# Nanobody variants against hydroxymethylpyrimidine/phosphomethylpyrimidine kinase

The target was hydroxymethylpyrimidine/phosphomethylpyrimidine kinase, an enzyme of thiamine biosynthesis. Its modelled binding site consisted mainly of strands and loops, with a small contribution from helices.

Target sequence: MKVSRALTIAGSDSGGGAGIQADLKTFQELGVYGMSVLTALTAQNTQGVHGVYAIPSEFIAQQMDAVLTDIGCDAVKSGMLFDSNIIETVAHKLKEHSVPNYVLDPIMIAKGGAPLLLQEAVEAVKELLLPLATVITPNLPEAEVLTGMKEIKTREQMEEAARILHDWGAQNVVVKGGHSEGEIVTDLLYDGREFIELSSTRFHTQHTHGTGCTFAAAITSGLATGKPIRTAVEQAKRFITAAISNPLGIGHGHGPTNHWAYRKENF

Starting nanobody (VHH) sequence: EVQLVESGGGLVQPGRSLTLSCAASGSTVENQMMGWYRQAPGKQRELVAAILDETLMYADSVKGRFTISRDNAKNSIYLQMNSLRPEDTALYYCARINPARAEIAYWGQGTQVTVSS

Predicted structure:
């Protein structure tokens, strides 16, 4: 039997709810052999991040070489990349190893609107990573930063943002509508020809830690197994919806999503 | 409870220098991603400088003029601002950045820097 292989390039979350931990759990639940390249170590729980150790860009490159020259991968996801040096390193290695499917989770702006990246790092994402992306998965604030659109609220504005990102090089675009108002959450997939709407009910829970990471990792799993982009995104939407709607309720702060929930629906 | 308290702002003439301080309580600044943000009137808050371990990050607009530093013994971070310009006028905030959670964990109350003749 041929084993599908997925790589996550992200930080370590010691609490297990996000980072490479959430990604590896997602890969496992979706039947994919998961691997990781660490960009940072965190001492993290449901109440916060209590320590961070950065990984030098040359060691990130070394991890990528170690995995990609021996094991290889069928798909790669990137999460938080801290600065332009790391972004340049990752882009170079993705090209050097001819990685076949790249999922860009463009983490660059915090809840509440504060930037997480310097502008030069945002530009590096746009110039170096976006053209490599099989799919980019921005939320509404991230799409605003990337495209320069002042406000993205309507379906038409989401379509405009998706067209812009596609025109700039992403093969597919998923604009996540979870930051919009209302009880229906609508995500929009643009494949360069058609828009596909993915709707779900908004869940009012504090246990949403790792939602973006898990969604991107689920898409990566689908691509690694050879699914067409639409199928991969639809499965990822079902996976994350189950994970949010069935919270684990662990920890004393903002807890993780339930990576087992999709499995329970099939037993 | 974590608190961040900024100090050192004020009114200065163009070309002069200021040092901003941010004292943390309730947890250490060591092994944390810490940053300085600024918000000019009518503008969005922007990241100016950040420190993570030995990595120092600066916005292009301040590179070569501003220096971020950390003193673990005093549980503080600093922003040395040299060659100040009128466009550096803003409310400056110290922040603890949780990049793994895509959030700002804690904000200070801010200290005003005004650069004018």
């Amino acid at each position: 039997m041929k084993v599908s292989r997925a790589l996550t390039i992200a930080g370590s979350d010691s609490g297990g709810g996000a980072g490479i931990q959430a990604d590896l759990k997602t890969f496992q639940e979706l039947g994919v052999y998961g691997m990781s390249v660490l960009t940072a170590l965190t001492a993290q729980n449901t109440q916060g991040v209590h320590g961070v150790y950065a990984i030098p860009s040359e060691f990130i490159a070394q991890q990528m070489d170690a995995v990609l020259t021996d094991i290889g991968c069928d798909a790669v996801k990137s999460g938080m990349l801290f600065d332009s040096n790391i972004i340049e390193t990752v882009a170079h290695k993705l090209k050097e190893h001819s990685v076949p499917n790249y999922v860009l989770d463009p983490i660059m702006i915090a809840k509440g609107g504060a930037p997480l990246l310097l502008q030069e790092a945002v530009e590096a994402v746009k110039e170096l990573l976006l053209p490599l992306a099989t799919v980019i998965t921005p939320n509404l604030p991230e799409a605003e930063v990337l495209t320069g659109m002042k406000e993205i609220k309507t379906r038409e504005q989401m379509e405009e943002a998706a067209r812009i990102l596609h025109d700039w090089g992403a093969q597919n675009v998923v604009v996540k509508g979870g930051h919009s108002e209302g009880e229906i959450v609508t995500d929009l997939l643009y494949d360069g020809r058609e828009f596909i709407e993915l709707s779900s009910t908004r869940f009012h829970t504090q246990h949403t830690h790792g939602t973006g990471c898990t969604f991107a990792a689920a898409i990566t799993s689908g691509l690694a197994t050879g699914k067409p982009i639409r199928t991969a995104v639809e499965q990822a939407k079902r996976f994350i919806t189950a994970a949010i709607s069935n919270p684990l309720g662990i920890g004393h702060g903002h807890g993780p999503t339930n990576h087992w929930a999709y499995r329970k629906e099939n037993f | 409870e974590v608190q961040l308290v900024e100090s050192g702002g004020g009114l200065v003439q163009p070309g002069r220098s200021l040092t901003l301080s941010c004292a943390a309580s309730g947890s250490t600044v060591e092994n944390q991603m810490m940053g300085w943000y600024r918000q000019a009137p009518g503008k969005q808050r922007e990241l100016v400088a950040a420190i993570l371990d030995e990595t120092l990050m600066y916005a292009d607009s301040v590179k070569g003029r501003f220096t971020i530093s950390r003193d673990n013994a005093k549980n503080s971070i600093y922003l040395q601002m040299n060659s100040l310009r009128p466009e550096d006028t803003a409310l400056y905030y110290c922040a603890r950045i949780n990049p793994a959670r895509a959030e700002i964990a804690y904000w200070g109350q801010g200290t005003q820097v005004t650069v004018s003749s």

Every outcome came from scoring a predicted interface, so both structures and outcomes were computed, not measured. Each candidate carried one or two swaps and was compared with the parent, the best design up to that point. Numbering ran sequentially along each chain and followed no antibody scheme. Residues are the binder's unless marked as the target's.

## The CDR loops along the target strands

M33L, in CDR1, scored level with the parent and was not kept. Methionine had grazed target V52 and F82, while leucine grazed only the valine. Elsewhere, D53 lost its hydrogen bond to the backbone of target A54, and M57 stopped packing against target D83, at no evident cost.

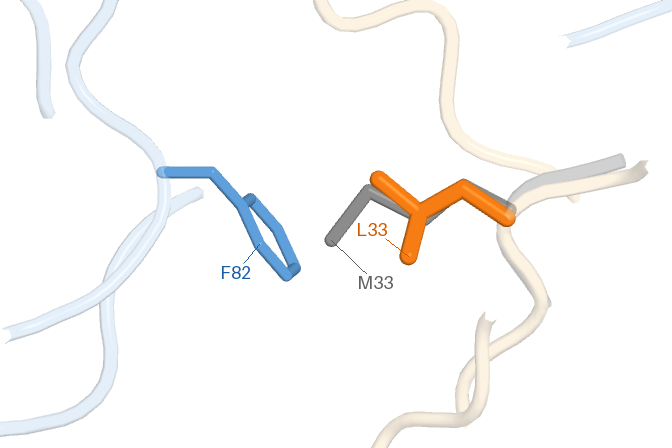
M33L beside target F82, with the old side chain in gray, the new one in orange and the target in blue. The close-ups each come from a single predicted structure, whose polar contacts are dashed; the text follows the consensus of the predictions, so the two can differ.

D53K+A102G scored below the parent. In CDR2, lysine still lay against target Y53 but lacked the aspartate's hydrogen bond to the backbone of target A54. In CDR3, glycine lost the alanine's main-chain hydrogen bond with target K111 and only brushed target M80, I107, A110 and L116, while I104 shifted from target A114 to target L116. Glycine may have loosened the loop, but either swap could have caused the decline.

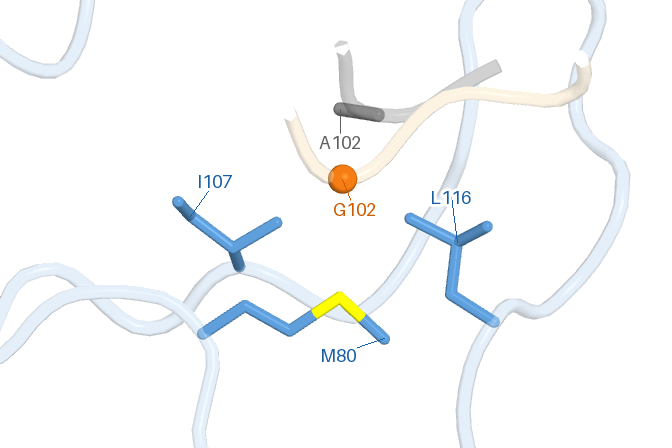
A102G with target M80, I107 and L116.

The CDR3 candidate N98M scored below the parent. Asparagine had rested on target V49, and methionine reached target G48 as well. However, D53 lost its bond to target A54 and I104 left target A114. The longer, nonpolar side chain may have disturbed the fit despite its added local contact.

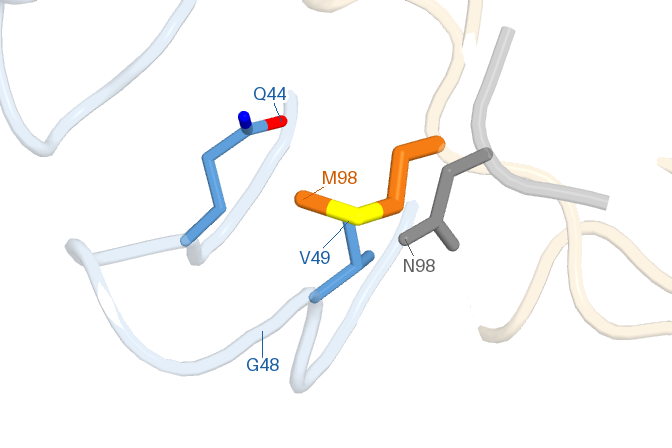
N98M with target Q44, G48 and V49.

With D53S, the design scored above the parent and replaced it. Aspartate had leaned on target Y53 and bonded to the backbone of target A54. Serine gave up that packing but formed hydrogen bonds to the backbone of both target V52 and A54. A neutral polar group probably suited this strand better, since a carboxylate is costly to withdraw from water and cannot donate a hydrogen bond to a backbone carbonyl.

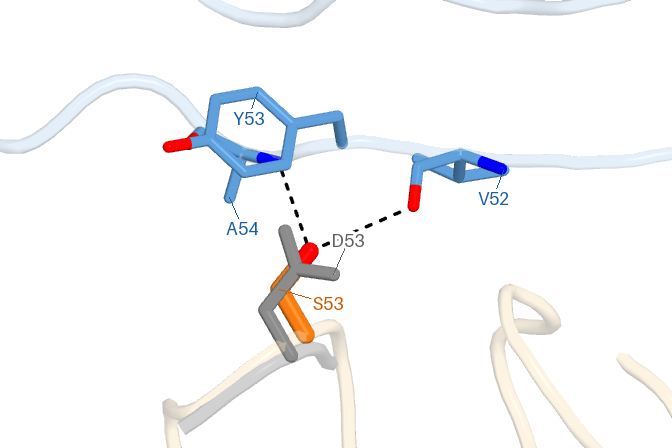
D53S beside target V52, Y53 and A54.

Q32Y+A100Q scored below the new parent. In CDR1, tyrosine preserved the glutamine's hydrogen bond to the backbone of target H50 and added packing against target H50 and G51. In CDR3, alanine had only skimmed target T42, Q44, V49 and H209, whereas glutamine pressed against target G11 and bonded to the backbone of target G11 and S12. L52, meanwhile, lost its packing with target F82. The added bulk may have shifted the binder unfavorably, but neither swap was tested alone.

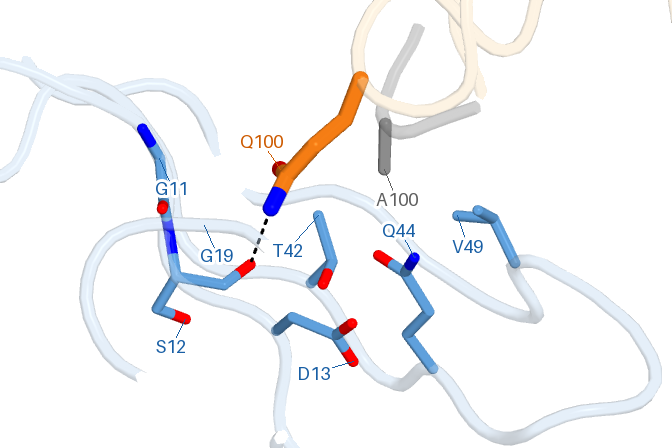
A100Q among target G11, S12, D13, G19, T42, Q44 and V49.

S53T scored on a par with the parent, so serine stayed. Threonine held the bond to target A54 and exchanged the one to target V52 for packing against target Y53. Either small hydroxyl side chain appeared adequate here.

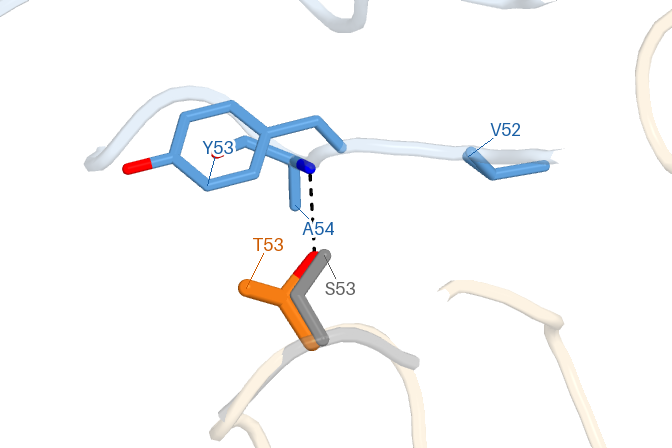
S53T beside target V52, Y53 and A54.

## The CDR2 flank and the CDR3 tip

T55K+A100V scored above the parent, and both swaps were carried forward. Threonine had scarcely reached target D83, whereas the longer, positively charged lysine formed a salt bridge with it. Valine replaced the alanine's glancing contacts with packing against target G11 and T42. Nearby, N98 gained a hydrogen bond to target Q44 and P99 met target V52, while R101 packed against target Q44 and lost a bond to the backbone of target T46. The charge pairing and the snugger loop tip were both plausible causes, and their contributions could not be separated.

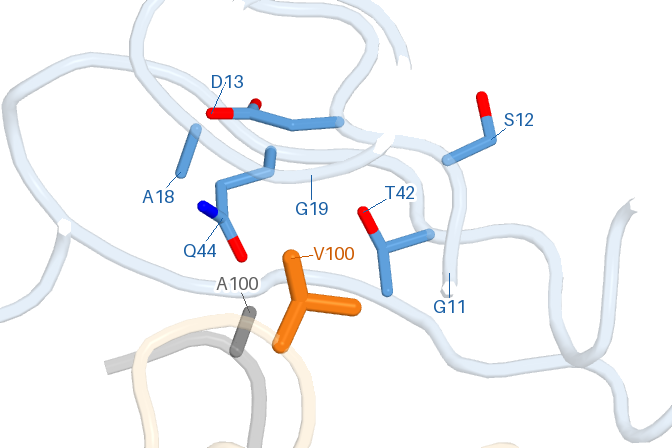
A100V among target G11, S12, D13, A18, G19, T42 and Q44.

L56K+V100I scored about the same as the parent and was set aside. Neither leucine nor lysine at position 56 made steady contact with the target. Isoleucine sat against target G11 and T42 as valine had, and R96 gained a hydrogen bond to the backbone of target V49 without apparent benefit.

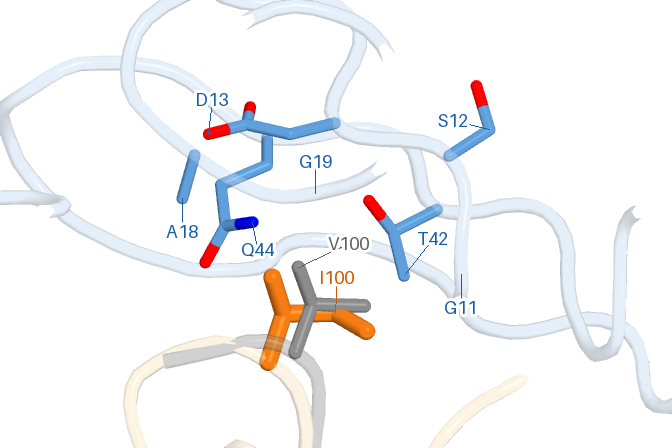
V100I, from the paired swap, among target G11, S12, D13, A18, G19, T42 and Q44.

V100I alone scored level with the parent, which kept its valine. Packing against target G11 and T42 again persisted, while P99 gained contact with target M80 and N98 lost its bond to target Q44. The site seemed to accommodate the extra carbon without rewarding it. Comparison with the previous candidate also suggested that L56K had mattered little.

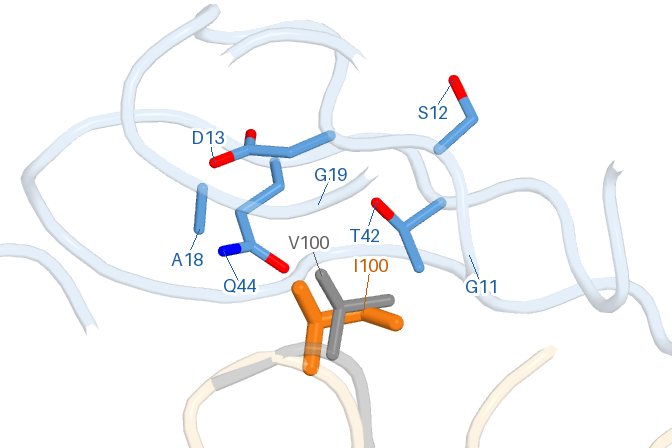
V100I, as a single swap, among target G11, S12, D13, A18, G19, T42 and Q44.

## The hydrophobic patch at target V52 and F82

The pair M33Y+M57V scored below the parent. M33 had only grazed target V52, whereas tyrosine packed against target V52, A54 and F82. At position 57, faint contacts with target F82, D83 and L118 gave way to firmer contact with that leucine alone. P99 also gained packing with target T42, as did V100 with target S12 and D13. Against these gains, N31 lost its main-chain hydrogen bond with target V52, and L52 came away from target V52 and A54. The tyrosine hydroxyl may have crowded its neighbors, although M57V could also have been responsible.

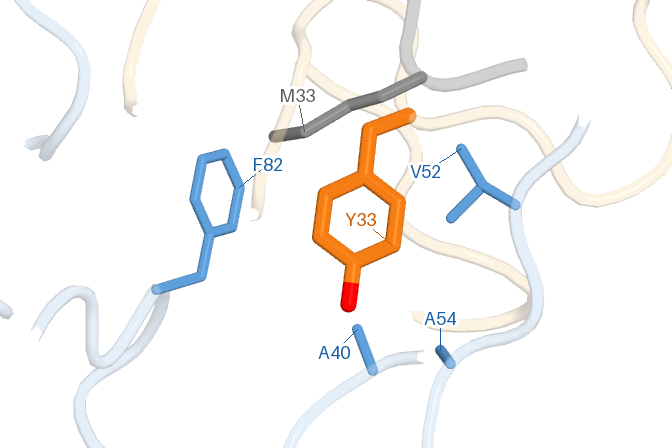
M33Y with target A40, V52, A54 and F82.

M33F scored above the parent and was adopted. Where methionine had made only marginal contact, the phenyl ring packed against target V52 and F82. The N31 and L52 contacts survived, and R96 gained a bond to the backbone of target V49. A rigid, nonpolar ring probably filled this patch more fully than methionine or leucine, without a hydroxyl to accommodate.

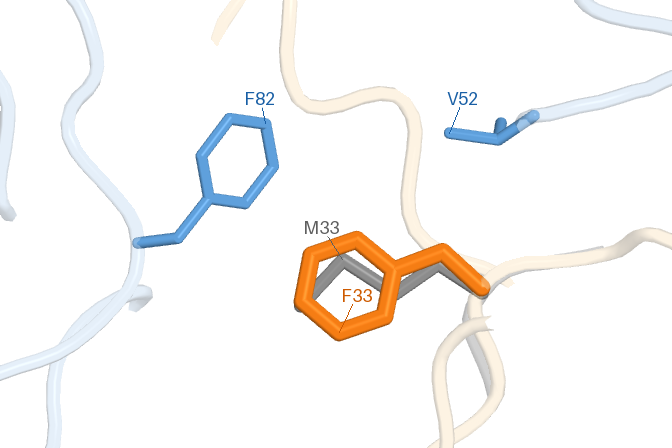
M33F with target V52 and F82.

## Polar contacts and the interface rim

For N98D, the score was about that of the parent, and asparagine was retained. Both residues formed a hydrogen bond to target Q44 and rested on target V49. Together with the methionine result on an earlier parent, this suggested that compact shape and polarity mattered more here than charge.

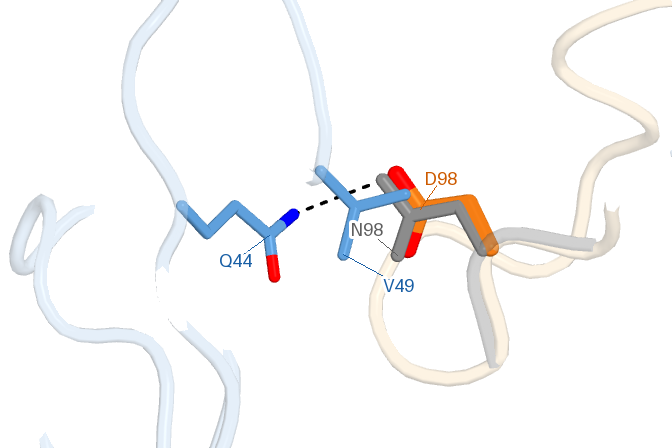
N98D with target Q44 and V49.

S53N+N98D scored even with the parent and was not carried forward. In this parent, S53 bonded only to the backbone of target A54. Asparagine kept that bond, added one to the backbone of target V52 and lay against target Y53, while D98 again reproduced the contacts of N98. The extra contacts brought no clear gain, consistent with position 53 accepting several small, neutral, polar residues.

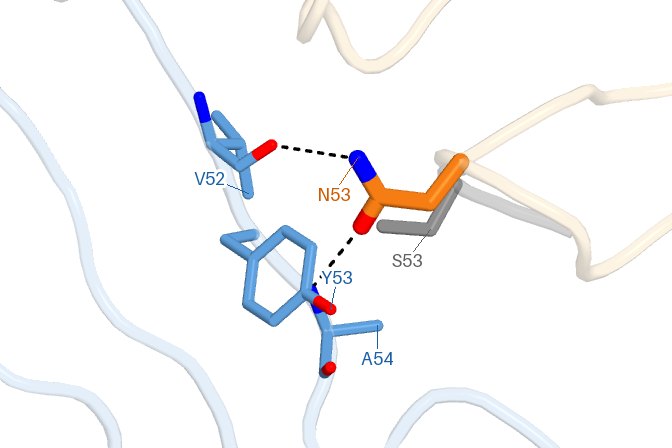
S53N beside target V52, Y53 and A54.

Y58F, in CDR2, scored level with the parent, leaving tyrosine in place. Either ring only brushed target L118, so the hydroxyl appeared dispensable. R101 gained a salt bridge with target D13, a change that the contacts at position 58 did not explain.

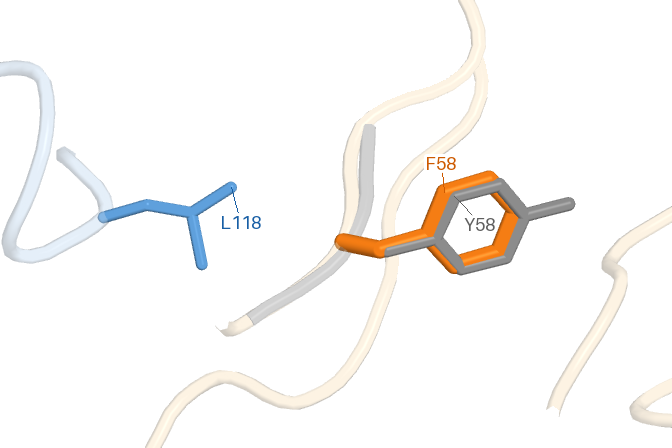
Y58F near target L118.

## The interface as a whole

The best design was D53S+T55K+A100V+M33F. It scored far above the start, and its interface was predicted with confidence.

Final sequence: EVQLVESGGGLVQPGRSLTLSCAASGSTVENQFMGWYRQAPGKQRELVAAILSEKLMYADSVKGRFTISRDNAKNSIYLQMNSLRPEDTALYYCARINPVRAEIAYWGQGTQVTVSS

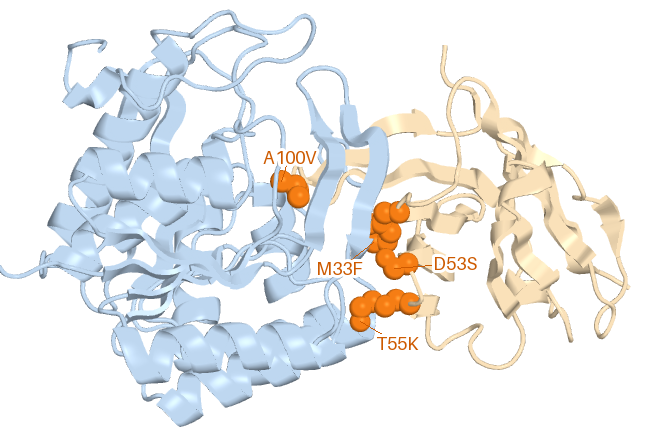
The whole final complex, with the target in pale blue, the binder in pale orange and the side chains that differ from the start as orange spheres.

In the final model, hydrogen bonds to the target backbone ran through much of the interface. N31, Q32, S53 and R96 engaged target V52, H50, A54 and V49, respectively, while A102 paired with target K111 and Y37 with target P115. F33, L52 and P99 clustered over target V52 and F82. V100 met target G11 and A18, R101 lay against target Q44 and H209, and I104 covered target A110 and A114. From the framework, L47 and W107 packed against target L118 and A114, and K63 formed a salt bridge with target E120. D60 sat close to that same glutamate, a like-charge pairing that no swap tested.

The predictions favored a nonpolar aromatic ring at position 33, a small neutral hydrogen-bonding residue at 53 and a compact polar residue at 98. They also favored, as a pair, lysine at 55 opposite target D83 and a branched hydrophobic residue at 100, either valine or isoleucine. Positions 56 and 58 tolerated the swaps tried. The predictions disfavored methionine at 98 and the combinations D53K+A102G, Q32Y+A100Q and M33Y+M57V. Each of these gave up an existing backbone hydrogen bond or hydrophobic contact, which suggested avoiding new contacts that come at the expense of those anchors.